Client: The target is dTDP-4-dehydrorhamnose 3,5-epimerase, a bacterial enzyme that helps make the sugar rhamnose, and the binder is a 63-residue miniprotein. Which surface does the binder cover? These are the starting sequences.
Target: MSTPRIDGIKGNWIEGVTVTPMRRICDERGKIMHLMKKTDPQFTEFGEVYISSGYPGIVKAWHIHKEMTLNNTCIVGMMKLVLFDGRDGSPTKGNLMECFMGEDNYIQVKIPPGISNGYKAYGDKLAMLVNCASMPHDPNELIYIDPFNNDIPYNWDVKHG
Starting binder: SDSKEDAKELFEEIQELLREYGYYVRFDVDFDDFSDDDLERVLFAIAALVAQAIYNDDDFFDS

Co-folded model of the target and the binder:
């Protein structure tokens, strides 16, 4: 993948993940934060828009979608989105990315199927995540892994983890 | 139960309208946790997304 240099990304890139700078559009009707359109390079399909939130310090992880492609933004507050590549046969298996994003760094992160992902809000404000997903929610394709008891080499409790 | 209830009702109306076009919006948030300005910003972002989806796929602008 070839992407522009984007602040707030740490770790080792994962095959199939893209990070797109997103614009906040202002016009005479008000301020609009862009989420998705068919002409965006990260677009796949309009399946479902899922909106969730988290308090600072509260971990929401780990989720693995076997079929869904996610396009995540943080439209309110700030969050750390963490990705781990556990896919068999991936050229980046074992890689982990931390994406610091939200109102102060408005980016969209495309996550292909099979990637373990989660987030934790930081700062003094709740974060609101928006997932422009390629398909509707289907619990049969979603795997949950306890964020504090697993084999993923990431510790949510450390300051710089 | 005023501006927050109005926002919730508007979100539900948008959700229902989108479902008629085969688009799904699912909220897993407590609206009381967010300021009116934050909720308004989210509403406009979703509305803009909806407009892009409908406008590009809709025969309404059949010309």
């Amino acid at each position: 993948m070839s992407t522009p240099r984007i602040d707030g990304i740490k770790g080792n890139w994962i095959e199939g993940v893209t990070v797109t700078p997103m614009r906040r559009i202002c016009d005479e009707r008000g301020k609009i934060m862009h989420l998705m359109k068919k002409t965006d390079p990260q677009f796949t399909e309009f399946g479902e828009v899922y909106i969730s939130s988290g308090y600072p310090g509260i971990v929401k992880a780990w989720h693995i979608h076997k079929e869904m492609t996610l396009n995540n933004t943080c439209i309110v507050g700030m969050m750390k989105l963490v990705l781990f590549d556990g896919r068999d046969g991936s050229p980046t298996k074992g890689n982990l990315m931390e994406c610091f994003m939200g109102e102060d760094n408005y980016i969209q992160v495309k996550i292909p199927p099979g990637i373990s992902n989660g987030y934790k809000a930081y700062g003094d404000k709740l974060a609101m995540l928006v997932n422009c997903a390629s398909m509707p929610h289907d619990p049969n394709e979603l795997i949950y892994i306890d964020p504090f008891n697993n084999d993923i080499p990431y510790n949510w409790d450390v300051k710089h983890g | 139960s005023d501006s927050k209830e109005d926002a919730k009702e508007l979100f539900e109306e948008i959700q229902e309208l989108l479902r008629e076009y085969g688009y799904y919006v699912r909220f897993d948030v407590d609206f009381d946790d967010f300021s009116d300005d934050d909720l308004e910003r989210v509403l406009f972002a979703i509305a803009a997304l909806v407009a892009q989806a409908i406008y590009n796929d809709d025969d309404f602008f059949d010309s």

Consultant: It covers a largely hydrophobic face of a sheet, with charges around it. One strand of the binder, residues 24 to 28, runs along the target's strand from E48 to S53 and pairs with it backbone to backbone. The binder's second helix crosses the target's M33, L35, I75 and M128, close to the charged E103 and K125. Between them, a binder loop places F34 among the target's S53, V76, L126 and M128. Every structure here is modelled, and each effect I describe rests on a model's score for the interface, not on a laboratory measurement.

Client: Start with that loop. What does the edit F to M at position 34 do?

Consultant: Computed binding goes down, so the starting design stays the incumbent. F34 fills a hydrophobic spot formed by the target's S53, V76, L126 and M128. With M34, the model no longer settles on a clear placement for the binder. Methionine is also hydrophobic, so the missing aromatic ring may be what matters.

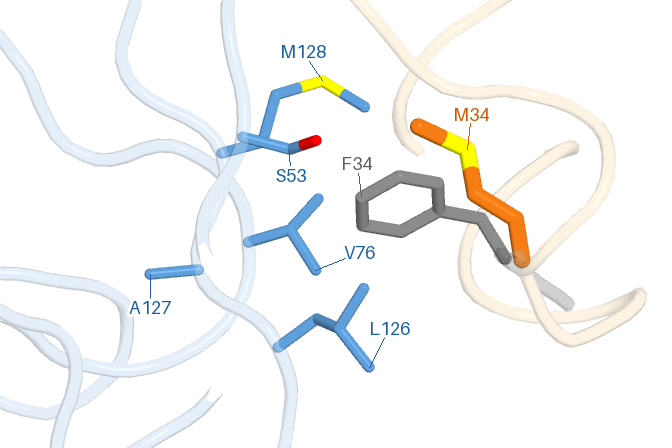
F to M at position 34, with the old side chain gray, the new one orange and the target's S53, V76, L126, A127 and M128 blue, the candidate being laid onto the earlier design's pose. In every panel, a dashed line is a polar contact in that particular model; only those that persist from model to model count as bonds in the text.

Client: The next candidate changes D to Y at position 28, where the binder's strand gives way to a loop.

Consultant: Computed binding goes down sharply, and the incumbent is unchanged. D28 hydrogen-bonds to the target's Y50, touches S52 and pairs through its backbone with I51. Y28 leaves the binder without a reliable predicted position. Tyrosine is much bulkier than aspartate and carries no charge, so it may simply not fit in this close-packed stretch.

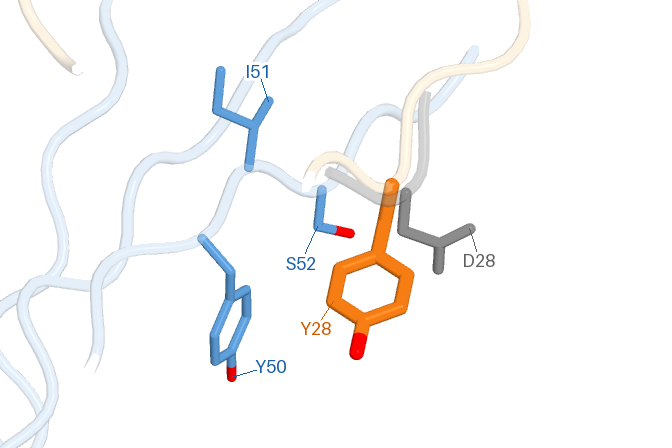
D to Y at position 28, beside the target's Y50, I51 and S52.

Client: What about D to Q at position 38, on the second helix?

Consultant: Here too computed binding goes down by a large margin, and the edit is dropped. D38 forms a salt bridge with the target's K125 and rests against V76, although it also sits near the like-charged E103. Glutamine is polar but neutral, so it cannot keep the salt bridge. That loss probably outweighs any relief from E103, and the predicted pose becomes uncertain.

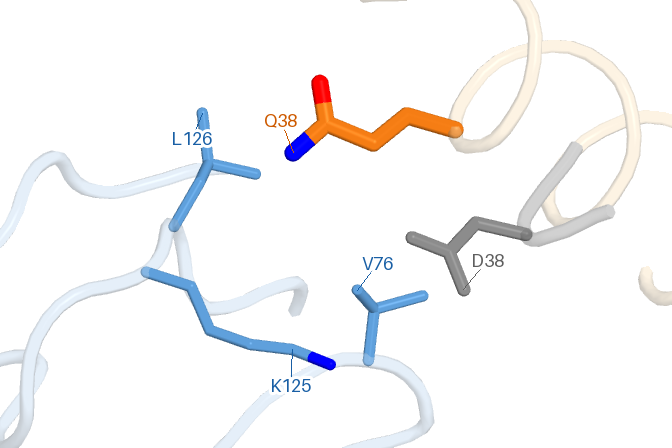
D to Q at position 38, near the target's V76, K125 and L126.

Client: Back to position 34, this time with the edit F to L.

Consultant: Computed binding goes down again, and this time the drop is large. The incumbent keeps F34 and its contacts with the target's S53, V76, L126 and M128. L34 is hydrophobic but has no ring, and the model cannot place the binder with confidence. As with methionine, the inference is that this spot favors an aromatic side chain.

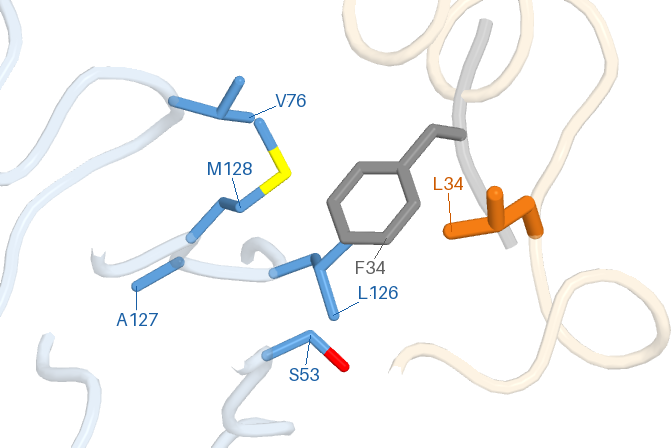
F to L at position 34, among the target's S53, V76, L126, A127 and M128.

Client: Two edits come together in the next candidate: Y to Q at position 24, at the start of the binder's strand, and D to G at position 57, in a loop near the end of the chain.

Consultant: Computed binding goes down sharply, and neither edit is kept. Y24 lies against the target's E48 and P136 and pairs through its backbone with V49, while D57 has no steady contact with the target. The pair leaves no dependable pose to inspect. The contacts do not explain the drop, and nothing here separates the two edits.

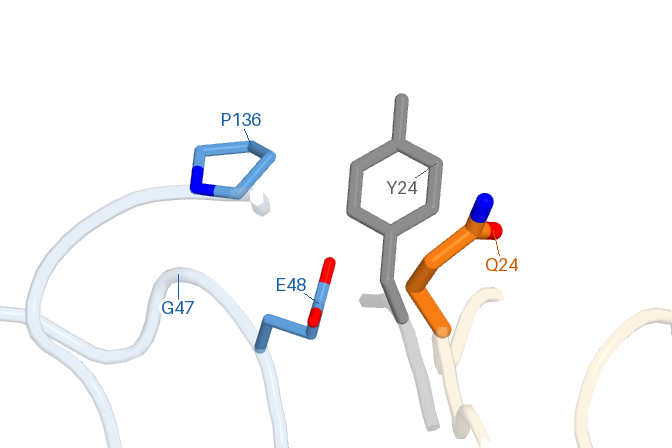
Y to Q at position 24, facing the target's G47, E48 and P136.

Client: Then R to K at position 26, in the middle of that strand. The positive charge stays.

Consultant: Even so, computed binding goes down a long way, and R26 stays in the incumbent. It forms a salt bridge with the target's E48, lies against Y50 and H137, and pairs through its backbone with V49 and I51. With K26 the predicted arrangement is lost. Charge alone seems not to be enough; arginine's larger, flatter end group may suit these neighbors better.

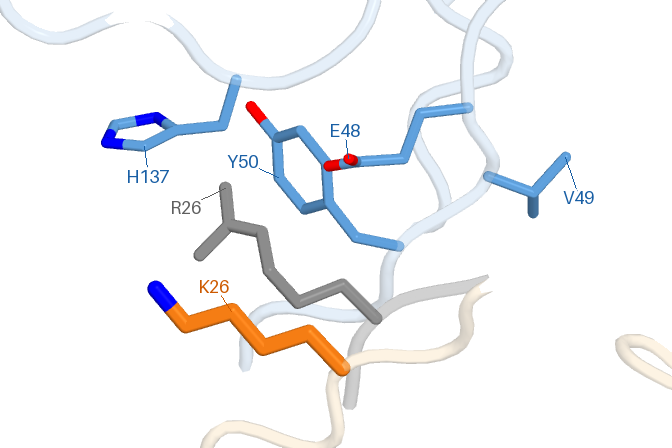
R to K at position 26, with the target's E48, V49, Y50 and H137.

Client: Position 24 comes up again, now as the single edit Y to P.

Consultant: Computed binding goes down heavily, so Y24 remains. Its backbone hydrogen bond with the target's V49 is part of the pairing between the two strands. Proline has no backbone N-H and bends a chain in its own way, which probably disturbs that pairing. The model finds no trustworthy pose for P24.

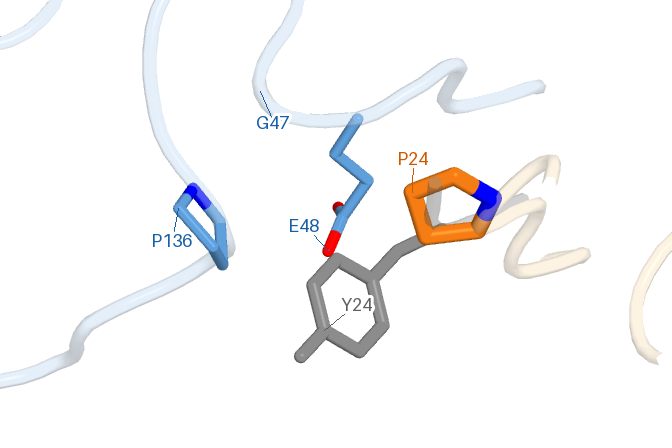
Y to P at position 24, next to the target's G47, E48 and P136.

Client: And V to I at position 29, in the loop just after the strand?

Consultant: Computed binding goes up, and this candidate becomes the incumbent. V29 touches the target's I51, S52 and S53, and I29 touches the same three residues. The contact list therefore shows no new partner. Isoleucine is slightly larger and still hydrophobic, so it may fill the same space a little more fully.

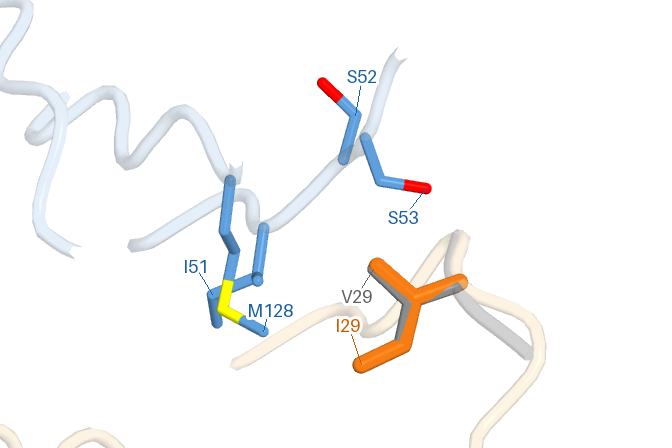
V to I at position 29, against the target's I51, S52, S53 and M128.

Client: The next candidate builds on I29 with two edits: A to V at position 53, late in the second helix, and D to F at position 62, close to the end of the chain.

Consultant: Computed binding goes up again, and both edits are carried forward. V53 touches the target's F46, as A53 did, and neither D62 nor F62 has a steady contact. The binder's N56 now also reaches the target's K38. Each edit adds hydrophobic bulk, but the gain belongs to the pair, because neither was tried alone.

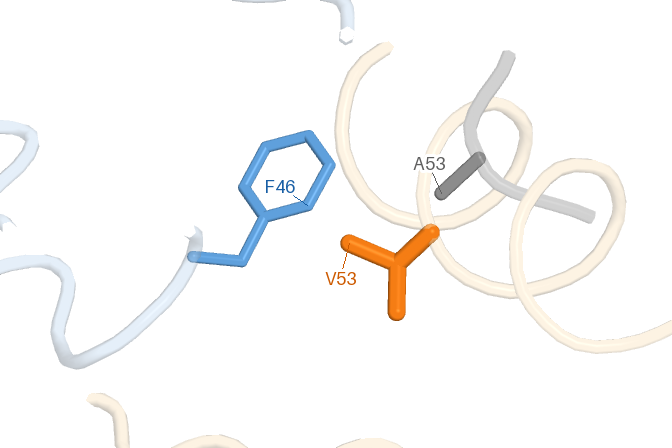
A to V at position 53, beside the target's F46.

Client: Now A to S at position 45, in the middle of the second helix.

Consultant: Computed binding stays about level, so the incumbent keeps A45. That alanine touches the target's L35. The side chain of S45 instead hydrogen-bonds to the backbone of M33 and rests on that residue. Elsewhere the binder's R41 gains contact with the target's K31, while L49 loses V49. The new polar contact and the lost hydrophobic ones may roughly cancel.

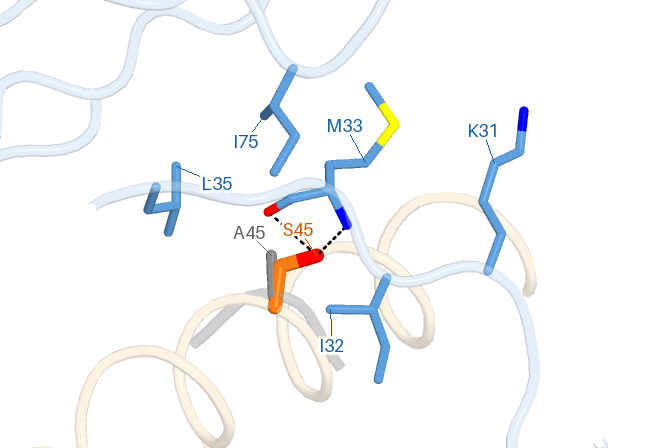
A to S at position 45, near the target's K31, I32, M33, L35 and I75.

Client: Two edits again: Y to F at position 23, just before the strand, and D to L at position 38.

Consultant: Computed binding goes down severely, and neither edit is adopted. Y23 touches the target's F46, and D38 holds its salt bridge with K125. The combination gives no well-defined pose. L38 cannot carry the negative charge, which agrees with the earlier result for glutamine there, but the share due to F23 stays unknown.

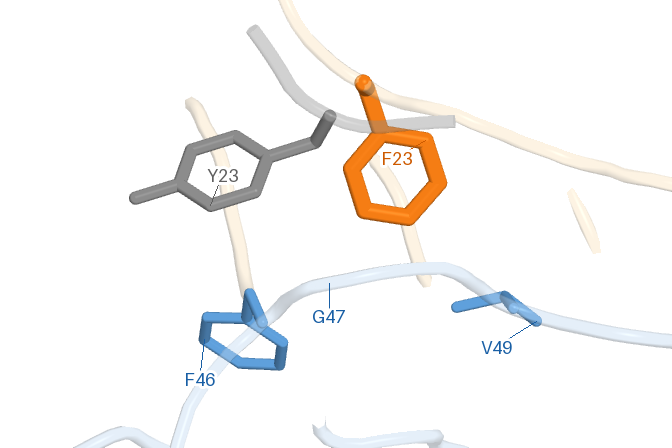
Y to F at position 23, facing the target's F46, G47 and V49.

Client: Position 24 once more, with Y to G, which removes the side chain altogether.

Consultant: Computed binding goes up, and G24 joins the incumbent. Y24's contacts with the target's E48 and P136 disappear, but the backbone pairing with G47 and V49 remains. R26 loses its salt bridge with E48, and D28 loses its hydrogen bond to Y50 and its contact with S52. In return, L49 reaches C132, and V53 touches M36 and forms a backbone hydrogen bond to K38. The backbone here appears to matter more than the tyrosine side chain.

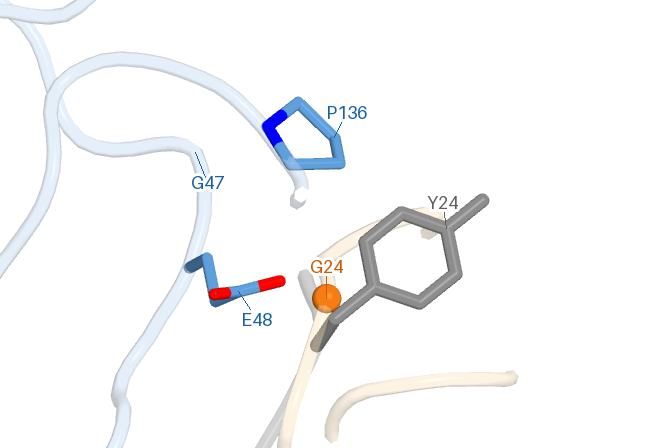
Y to G at position 24, by the target's G47, E48 and P136.

Client: What follows from I to H at position 46, on the second helix?

Consultant: Computed binding goes down steeply, and I46 is retained. It sits against the target's I51, one hydrophobic side chain on another. Histidine is more polar and probably suits that contact poorly. With H46 the model offers no firm placement for the binder.

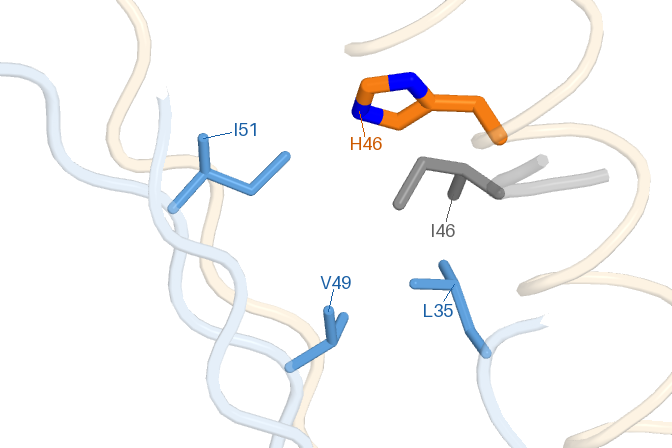
I to H at position 46, laid onto the earlier design's pose, with the target's L35, V49 and I51.

Client: Two phenylalanines change together in this candidate: F to L at position 27, in the strand, and F to L at position 44, on the second helix.

Consultant: Computed binding hardly moves, so the incumbent stands with both phenylalanines. L27 keeps F27's contact with the target's I51. F44 only grazes R29, whereas L44 rests on R29 and I32. R26 regains its salt bridge with E48 and D28 its hydrogen bond to Y50, yet the total does not improve. Leucine preserves the hydrophobic character at both positions, which may be why little changes.

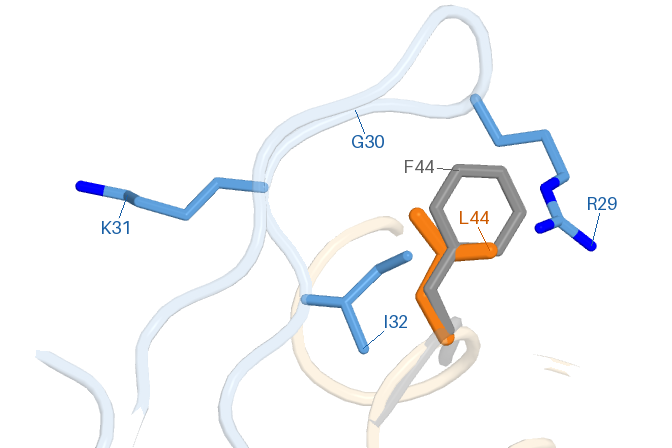
F to L at position 44, near the target's R29, G30, K31 and I32.

Client: And F to N at position 44, on its own?

Consultant: Computed binding goes down strongly, and F44 stays. N44 has no steady contact with the target, but F44 had only a slight one, so the contacts explain the size of the drop only in part. Nearby, V42 loses the target's I75 and V53 loses M36, while R26 regains its salt bridge with E48. Swapping a hydrophobic side chain for a polar one is the likeliest cause.

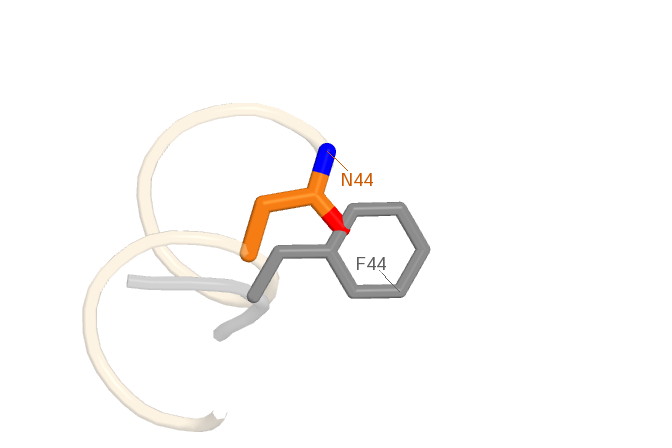
F to N at position 44, with the old binder laid onto the new pose and no target residue close enough to be drawn.

Client: The next candidate combines G to R at position 24 with Q to N at position 52, further along the second helix.

Consultant: Computed binding goes down, and the incumbent keeps G24 and Q52. R24 holds the backbone pairing and touches the target's E48 and P136. The side chain of N52 hydrogen-bonds to the backbone of M36 and still touches K37, as Q52 did. R26 also regains its salt bridge with E48. Against that, L49 loses F46 and C132, and V53 loses M36. Those lost hydrophobic contacts may outweigh the polar gains, though the two edits cannot be separated.

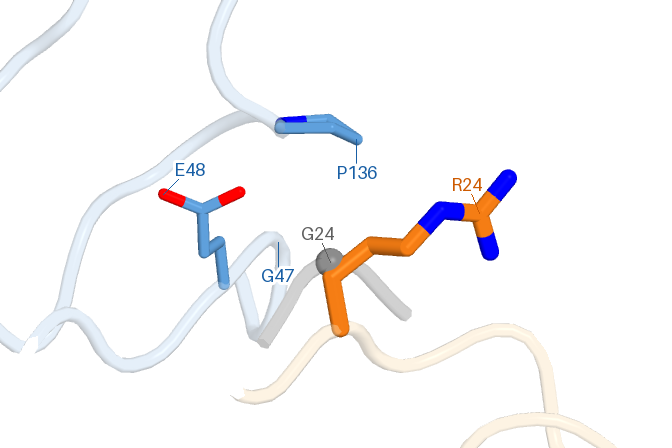
G to R at position 24, beside the target's G47, E48 and P136.

Client: Which candidate is the best overall?

Consultant: It is the one carrying G24, I29, V53 and F62, and its computed binding is far above that of the starting design.
Final binder: SDSKEDAKELFEEIQELLREYGYGVRFDIDFDDFSDDDLERVLFAIAALVAQVIYNDDDFFFS

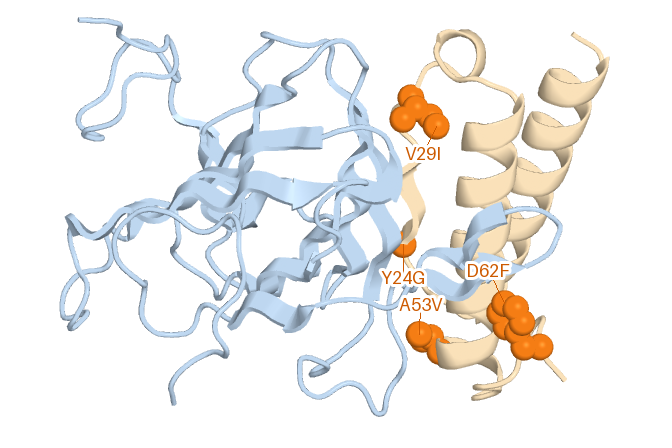
The whole final complex, with the target pale blue, the binder pale orange and the side chains that differ from the start shown as orange spheres.

Client: So what does this target want from a binder?

Consultant: The predictions favor a strand that pairs cleanly with the target's G47, V49 and I51. At position 24 they prefer glycine to tyrosine and count heavily against proline. Glutamine and arginine there also came out lower, but each arrived with a second edit. Position 26 wants arginine, not lysine, even though its salt bridge with E48 can come and go. Position 28 favors aspartate over bulky tyrosine, and position 29 a branched hydrophobic residue, isoleucine ahead of valine.

In the loop, position 34 calls for phenylalanine among S53, V76, L126 and M128; methionine and leucine both fall short. On the helix, position 38 should stay negative, facing K125. Position 46 should stay hydrophobic against I51, and position 44 hydrophobic too: asparagine costs a lot there, while leucine, tested only alongside another edit, looks tolerable. Position 45 accepts small alanine or serine. L49 and V53 supply hydrophobic contact around M36 and F46, but L49 was never varied, and V53's benefit is not separated from F62's.

What the predictions warn against is removing the charge opposite K125, placing polar side chains at the helix's hydrophobic positions, and disturbing the strand's backbone. They also caution against counting contacts: several candidates gained hydrogen bonds or salt bridges without any rise in computed binding.